# Mutating a nanobody against L-2-amino-thiazoline-4-carboxylic acid hydrolase

The target is L-2-amino-thiazoline-4-carboxylic acid hydrolase from Desulfovibrionales.

Target sequence: MIAARTAQAGLVARIWNSLLENMSPESAKKILTAAIQADAMTAGQAFARQAPHGPTLEHFATILERWKEDDALTIRDVRLAASTLTFTVTDCAYARAYAGMGLNPELGFILSCARDEPFANGYSPCLSMRRSQTIMQDHPCCQFTFTWRE

Starting nanobody, numbered sequentially along the chain: DVQLVESGGGLVQPGGSLRLSCAASGRTLSNYTTGWFRQAPGKEREFVVAINKSDWIRDAVSLEGRFTISRDNAKNTVYLQINSLRPEDTAVYYCASARGSTDSFLSRPSDFAYWGQGTLVTVSS

This is the structural model for those sequences.
Amino acid sequence: MIAARTAQAGLVARIWNSLLENMSPESAKKILTAAIQADAMTAGQAFARQAPHGPTLEHFATILERWKEDDALTIRDVRLAASTLTFTVTDCAYARAYAGMGLNPELGFILSCARDEPFANGYSPCLSMRRSQTIMQDHPCCQFTFTWRE
Amino acid sequence: DVQLVESGGGLVQPGGSLRLSCAASGRTLSNYTTGWFRQAPGKEREFVVAINKSDWIRDAVSLEGRFTISRDNAKNTVYLQINSLRPEDTAVYYCASARGSTDSFLSRPSDFAYWGQGTLVTVSS
């Protein structure tokens, strides 16, 4: 999993450099962000289709089992309540891998952290995300709140 | 032979607090979901809160924030802290341990194979 993600990040970094040869950094970032966010939205929709009884917060919460696989994320303080799912990510193997590759931290954020909200939006129009800080943006942890509203 | 023994119930004033304990033998609780259920007189048994083997917590829809579950692995014991007690919290409280070992957010009585005998909590008016 990490090796596949770092190979993808390496390719995207080369695409990023090619974009910068032909346009402003703002335009290059906009294009790349839109592509990553669209991909994340599609993944969210696909995950919603796996729900045996349709999308629910309970089914959405099972994504955390996949997110912690292979020690990719260390997840703490998980709580699933009636309309909210909250948790803290205290370690992120993707952040370490991208730093080890020498990737620009802004690019690392686009490749991973910017996917989370579009993924939730793709899963259901009832689902929204709030995140107050991220490890990729040099904070000690990522704080997540997903809220389900009818 | 799996046994769950609840304790800590009693008579309390509204606004008070209680800590219930569920001590287990014959099974290591840290490998399974442990849940708390309650049954008020004349009502169906209802889910309160559960903690799974990864320390992930699921709360009941109706009980937001007043009920806190924890586990002490050294004592093989799960606790339920009940705060701001109300007369409607009067019930027999049951500890239950899951049928299988999973990270899922279990809450249905059918997901649980082993049950304690319960401990009565009475909140006076």
């Amino acid at each position: 999993m990490i090796a596949a993600r770092t190979a993808q990040a390496g390719l995207v970094a080369r695409i990023w450099n090619s974009l910068l040869e032909n346009m402003s950094p703002e335009s290059a970032k906009k294009i790349l962000t839109a592509a990553i966010q669209a991909d994340a939205m599609t993944a969210g929709q696909a995950f919603a289709r796996q729900a045996p009884h349709g999308p629910t917060l309970e089914h959405f919460a099972t994504i955390l089992e996949r997110w912690k696989e292979d020690d990719a994320l260390t997840i703490r303080d998980v709580r699933l309540a009636a309309s909210t799912l909250t948790f803290t990510v205290t370690d992120c193997a993707y952040a370490r891998a991208y730093a080890g590759m020498g990737l620009n931290p802004e690019l690392g954020f686009i490749l991973s952290c910017a996917r989370d909200e579009p993924f939730a939006n793709g899963y259901s129009p009832c689902l929204s995300m709030r995140r107050s800080q991220t490890i990729m943006q040099d904070h000690p942890c990522c704080q997540f709140t997903f809220t389900w509203r009818e | 032979d799996v046994q769950l023994v609840e304790s800590g119930g009693g008579l309390v004033q509204p606004g008070g607090s209680l800590r219930l304990s569920c001590a287990a033998s014959g099974r290591t609780l840290s490998n399974y979901t442990t849940g708390w259920f309650r049954q008020a007189p004349g009502k169906e048994r209802e889910f309160v809160v559960a903690i799974n083997k990864s320390d992930w917590i699921r709360d009941a829809v109706s009980l937001e924030g007043r009920f806190t579950i924890s586990r002490d692995n050294a004592k093989n014991t799960v606790y339920l802290q009940i705060n701001s007690l109300r007369p409607e919290d009067t019930a027999v409280y049951y500890c239950a341990s899951a049928r299988g070992s999973t990270d899922s957010f279990l809450s249905r009585p059918s997901d649980f194979a082993y049950w304690g005998q319960g401990t009565l909590v009475t909140v006076s008016s």

All structures and effects on binding described here come from computational prediction, not from laboratory measurement.

1. Per the model, W56I/I57Y probably lowers affinity relative to the starting design. In the binder's CDR2 loop, W56 lies against target L64, E65, K68 and V78, while the smaller isoleucine reaches only A61 and V78. Binder Y57 keeps the backbone hydrogen bonds to target V78 and L80, but the pose shifts, and binder S54 and D59 lose their hydrogen bonds. Removing the broad tryptophan ring is a plausible cause, though the tyrosine may contribute. The starting design remains the current lead.

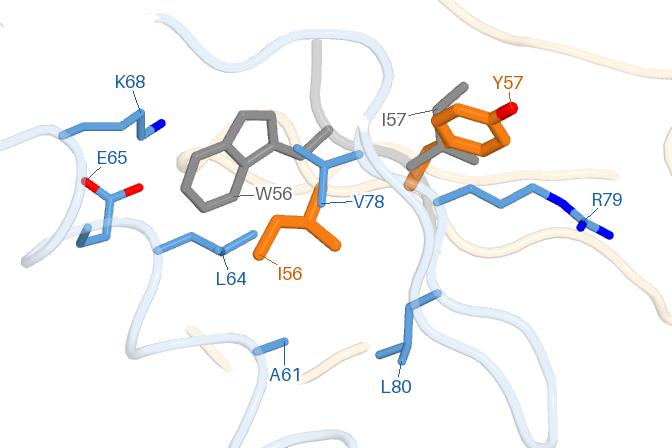
W56I/I57Y beside target A61, L64, E65, K68, V78, R79 and L80, with old side chains in gray, new ones in orange and target residues in blue. These views use one predicted model apiece and draw its polar contacts as dashes; the text counts only contacts that most of the models share.

2. S54Y/S104P is flagged for a predicted gain in affinity. In CDR2, position 54 trades a hydrogen bond to target K68 for packing against it. In CDR3, S104 only grazes target E65, whereas proline rests on both T62 and E65. Binder D103 loses its contact with E65 and its salt bridge to K68. Added packing along this target helix may outweigh those losses, though neither mutation can be credited alone. This mutant becomes the current lead.

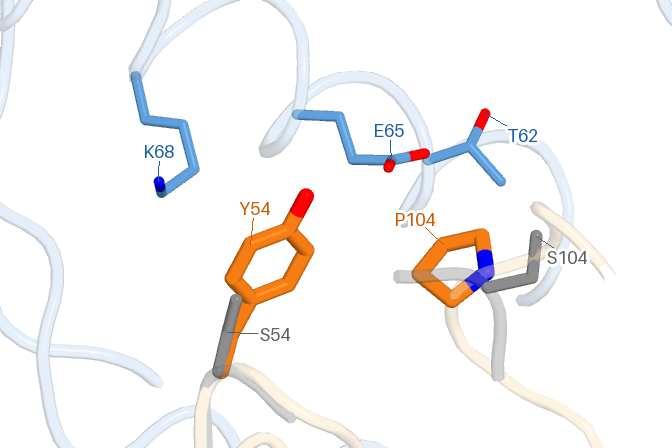
S54Y/S104P with target T62, E65 and K68.

3. If R58K/P104G is made, binding is predicted to be poorer than in the current lead. Lysine at CDR2 position 58 keeps the salt bridge to target E58 and the contact with L80, but lacks arginine's packing against E58. Binder G104 forms a backbone hydrogen bond to target E65 in place of proline's packing, and binder D103 now sits close to the like-charged E65. Lost packing and charge repulsion could both play a part. Neither mutation is kept.

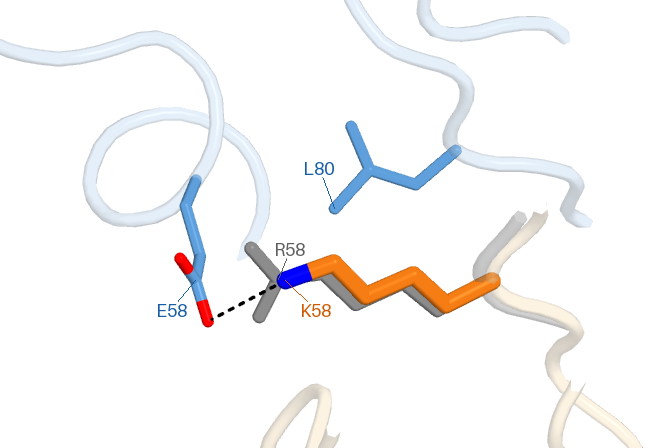
R58K with target E58 and L80.

4. In the Y54D/I57L mutant, modelled binding is about as strong as in the current lead. Binder D54 gains a salt bridge to target K68 but also lies near the negative E65, so attraction and repulsion may cancel. Binder D103 likewise approaches a negative charge, target E58. Leucine at 57 reproduces isoleucine's backbone hydrogen bonds and its packing against target R79. The lead is unchanged.

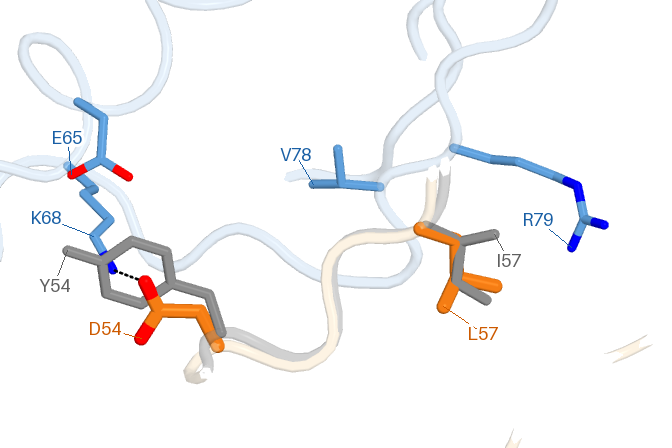
Y54D/I57L with target E65, K68, V78 and R79.

5. What Y54M/T102N does to predicted binding is essentially nothing. Methionine leans on target K68 as tyrosine does, which suggests that this contact needs no aromatic ring. CDR3 position 102 only brushes target E65, whether it holds threonine or asparagine. The current lead keeps Y54 and T102.

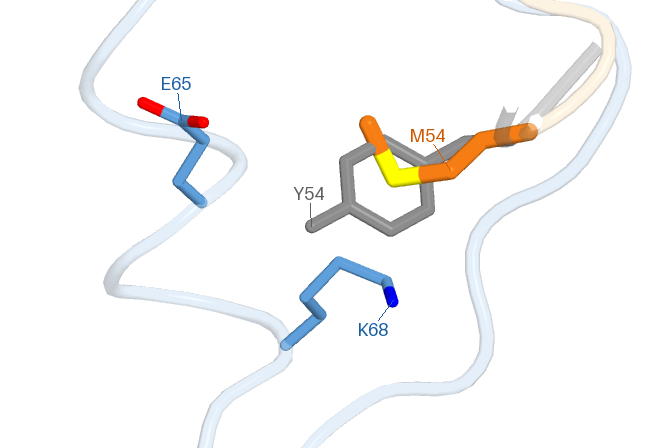
Y54M with target E65 and K68.

6. The sequence containing T102H/F105V is predicted to bind far more loosely than the current lead. In the lead, F105 of CDR3 sits against target A61, V78 and L80, a nonpolar patch well suited to a large hydrophobic ring. The mutant cannot be placed reliably on the target, so its contacts are unknown. Valine may be too short to cover the patch, although an effect of histidine cannot be excluded. Both mutations are dropped.

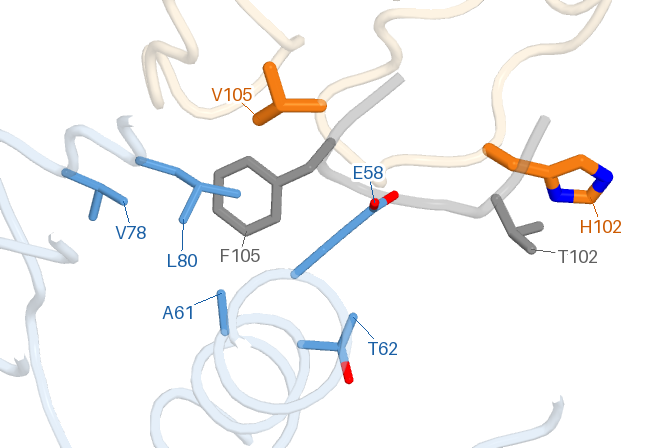
T102H/F105V laid onto the earlier design's pose, with target E58, A61, T62, V78 and L80.

7. Per the model, D59E/P104I probably boosts affinity for the target. Binder I104 covers target T62 and E65 as proline does, and binder Y54 gains a hydrogen bond to E65. In CDR2, E59 keeps the backbone hydrogen bond to target L80 but gives up aspartate's salt bridge to R79 and its packing against R79 and A81. The contacts explain the gain only in part, and the branched isoleucine may simply fit the helix better. This mutant becomes the current lead, carrying Y54, E59 and I104.

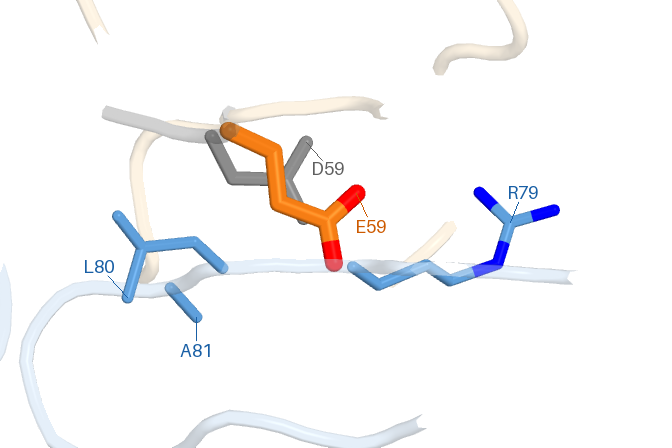
D59E with target R79, L80 and A81.

8. E59D/I104S is flagged for a large predicted loss of affinity. Binder D59 recovers its salt bridge to target R79, but S104 hardly reaches target E65, and binder Y54 loses its hydrogen bond to that residue. The restored salt bridge evidently does not compensate. This sequence differs from the previous lead only by serine in place of proline at 104, yet trails the current lead by more, which suggests that packing there matters. E59 and I104 stay.

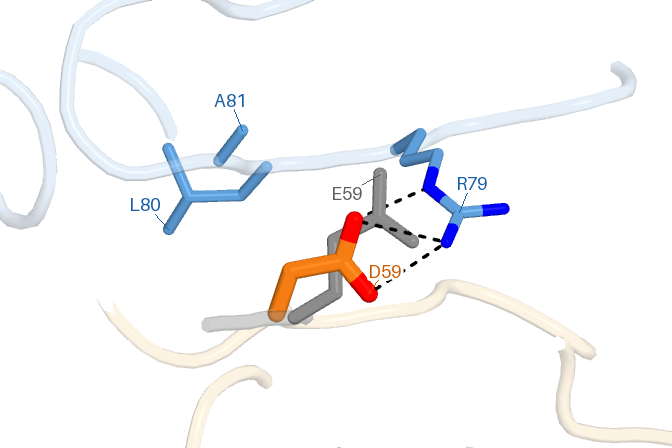
E59D with target R79, L80 and A81.

9. If E59V/F105V is made, binding is expected to be far poorer than in the current lead. No dependable arrangement of the complex emerges, so the fate of the backbone bond between binder position 59 and target L80 is unknown. F105V has now accompanied a steep drop with two different partners. That points toward the loss of the ring against target A61, V78 and L80, without isolating it. The lead stands.

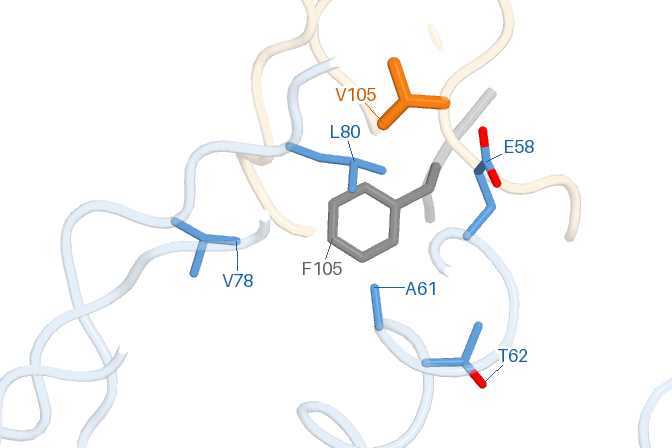
F105V with target E58, A61, T62, V78 and L80.

10. In the R58N/I104M mutant, computed binding is much weaker than in the current lead. Binder N58 still touches target L80 but, being short and neutral, loses both the packing and the salt bridge with target E58. Binder M104 makes no consistent contact, where isoleucine lies against target T62 and E65. Hydrophobicity alone seems insufficient at 104, and the less flexible proline and isoleucine may settle more readily on the helix. Either mutation could drive the loss, and neither is kept.

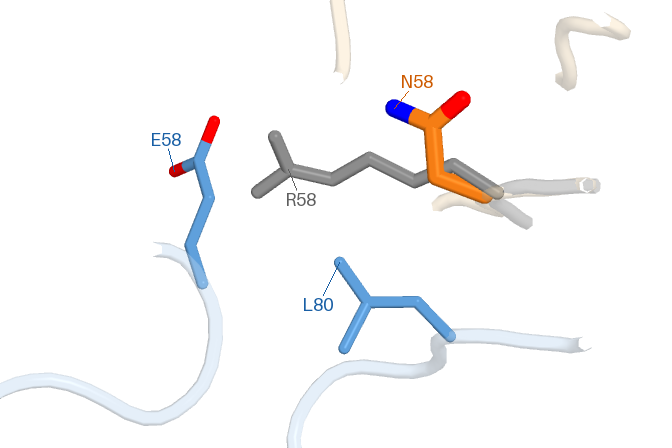
R58N with target E58 and L80.

11. What I57F/F105L does to predicted binding is reduce it sharply. In the current lead, binder I57 pairs its backbone with target V78 and L80, while binder F105 packs against those same residues. The mutant's placement is too uncertain to give contacts. Leucine may be a poor substitute for a flat ring at 105, phenylalanine may be too bulky at 57, or both. The lead is unchanged.

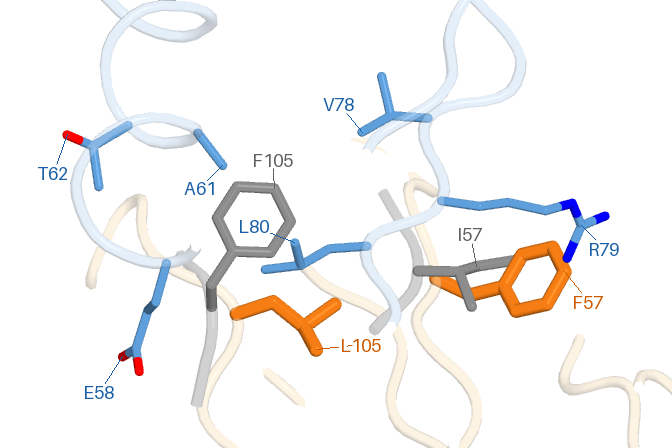
I57F/F105L laid onto the earlier design's pose, with target E58, A61, T62, V78, R79 and L80.

12. The sequence containing W56F/I57M is modelled as binding far more loosely than the current lead. It yields no trustworthy pose, so any explanation rests on the lead, where binder W56 spans target L64, E65, K68 and V78. Phenylalanine is aromatic but smaller, and may not bridge that distance from helix to loop. The flexible methionine at 57 could also contribute. Both mutations are discarded.

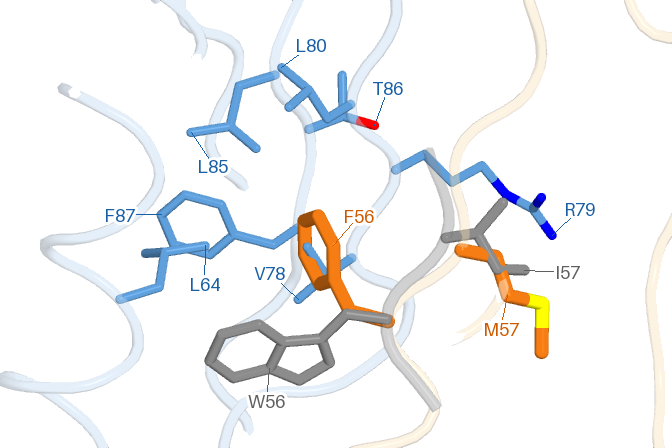
W56F/I57M laid onto the earlier design's pose, with target L64, V78, R79, L80, L85, T86 and F87.

13. Per the model, I57T/R58S probably lowers affinity relative to the current lead. Binder T57 keeps the backbone hydrogen bonds to target V78 and L80 but no longer lies against R79. Binder S58 still touches target L80 but loses the packing and salt bridge with target E58. Since the backbone pairing survives, the side chains of this CDR2 stretch appear to add something of their own. I57 and R58 stay.

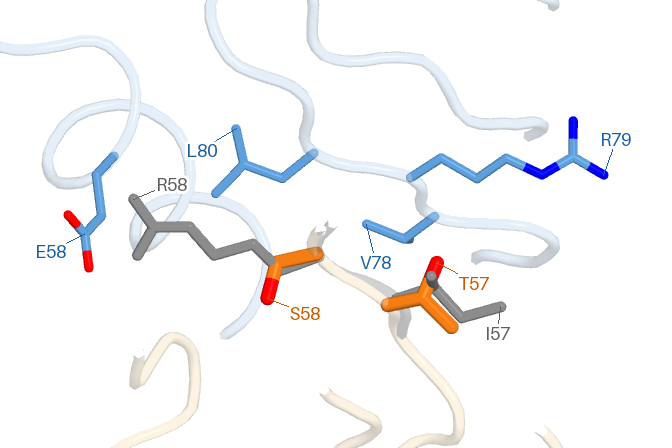
I57T/R58S with target E58, V78, R79 and L80.

14. W56I/R58F is flagged for a steep fall in predicted affinity, and the model cannot settle on how this mutant sits. Isoleucine lacks the wide surface that binder W56 presents to target L64, E65 and K68, and phenylalanine cannot form binder R58's salt bridge to target E58. Both are plausible costs, but their shares cannot be separated. The current lead holds.

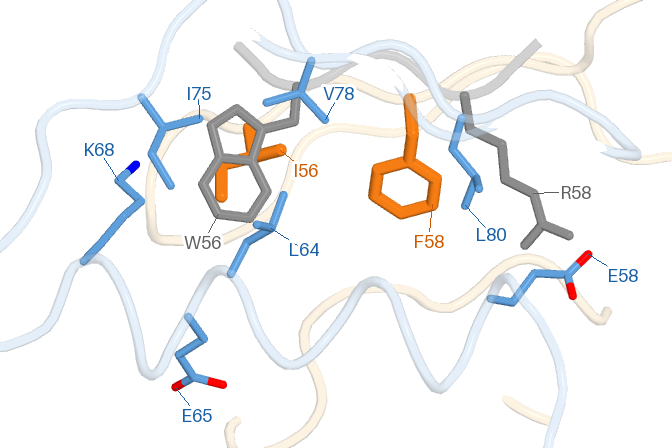
W56I/R58F with target E58, L64, E65, K68, I75, V78 and L80.

15. If I57Y/F105V is made, binding is predicted to be much poorer than in the current lead. There is no reliable complex to inspect. Tyrosine at 57 preserves the backbone pairing in mutant 1, whereas every mutant with valine at 105 lacks a credible pose. Suspicion therefore falls more on shrinking binder F105 away from target A61, V78 and L80. Neither mutation is carried forward.

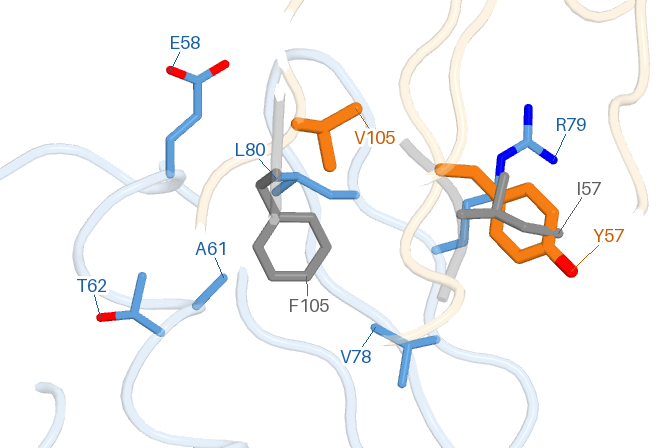
I57Y/F105V with target E58, A61, T62, V78, R79 and L80.

16. In the Y54L/F105L mutant, predicted binding is far weaker than in the current lead. Binder L105 retains target L80 but loses A61 and V78. Binder L54 keeps target K68 but loses the hydrogen bond and packing with E65. Nearby, binder I104 comes away from target T62 and E65, and binder D103 approaches the like-charged E65. F105 may therefore help seat its CDR3 neighbors, though the change at 54 could share the blame. The lead is retained.

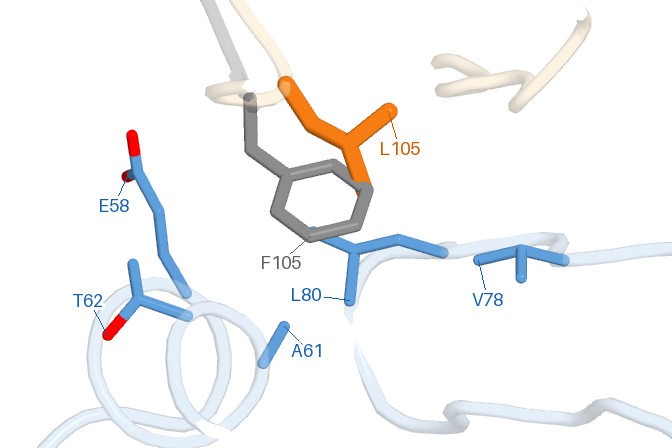
F105L with target E58, A61, T62, V78 and L80.

The best design overall is mutant 7, which differs from the start by S54Y/D59E/S104I. It is predicted to bind far better than the starting nanobody, with moderate confidence in the modelled interface.

Final sequence: DVQLVESGGGLVQPGGSLRLSCAASGRTLSNYTTGWFRQAPGKEREFVVAINKYDWIREAVSLEGRFTISRDNAKNTVYLQINSLRPEDTAVYYCASARGSTDIFLSRPSDFAYWGQGTLVTVSS

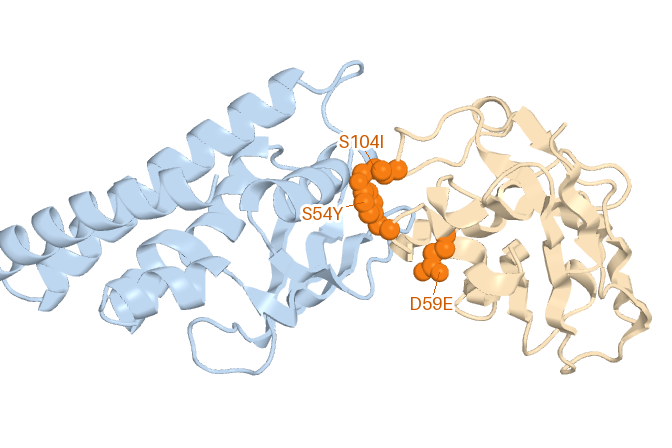
The whole final complex, with the target in pale blue, the binder in pale orange and the side chains that differ from the start as orange spheres.

For this target, the predictions favor a binder that pairs its backbone with the target's V78 to L80 stretch and packs against the neighboring helix. Binder positions 57 and 59 supply the backbone hydrogen bonds, and framework V61 rests against target A82. Isoleucine suits 57, and leucine appears tolerated. Glutamate serves at 59 without a salt bridge to target R79.

Around that pairing, the favored side chains are large aromatics at binder 56 and 105, specifically tryptophan and phenylalanine, and arginine at 58 to pack against and pair with target E58. Position 104 does best with a nonpolar residue of limited flexibility, such as isoleucine, against target T62 and E65. Position 54 seems more permissive, although tyrosine can both cover target K68 and hydrogen bond to E65.

The predictions argue against shrinking binder W56 or F105, removing the positive charge at 58, placing an aromatic or threonine at 57, or using serine, glycine or methionine at 104. Because every mutant changes two positions at once, these preferences are inferences, best supported where they recur with different partners, as at 56 and 105.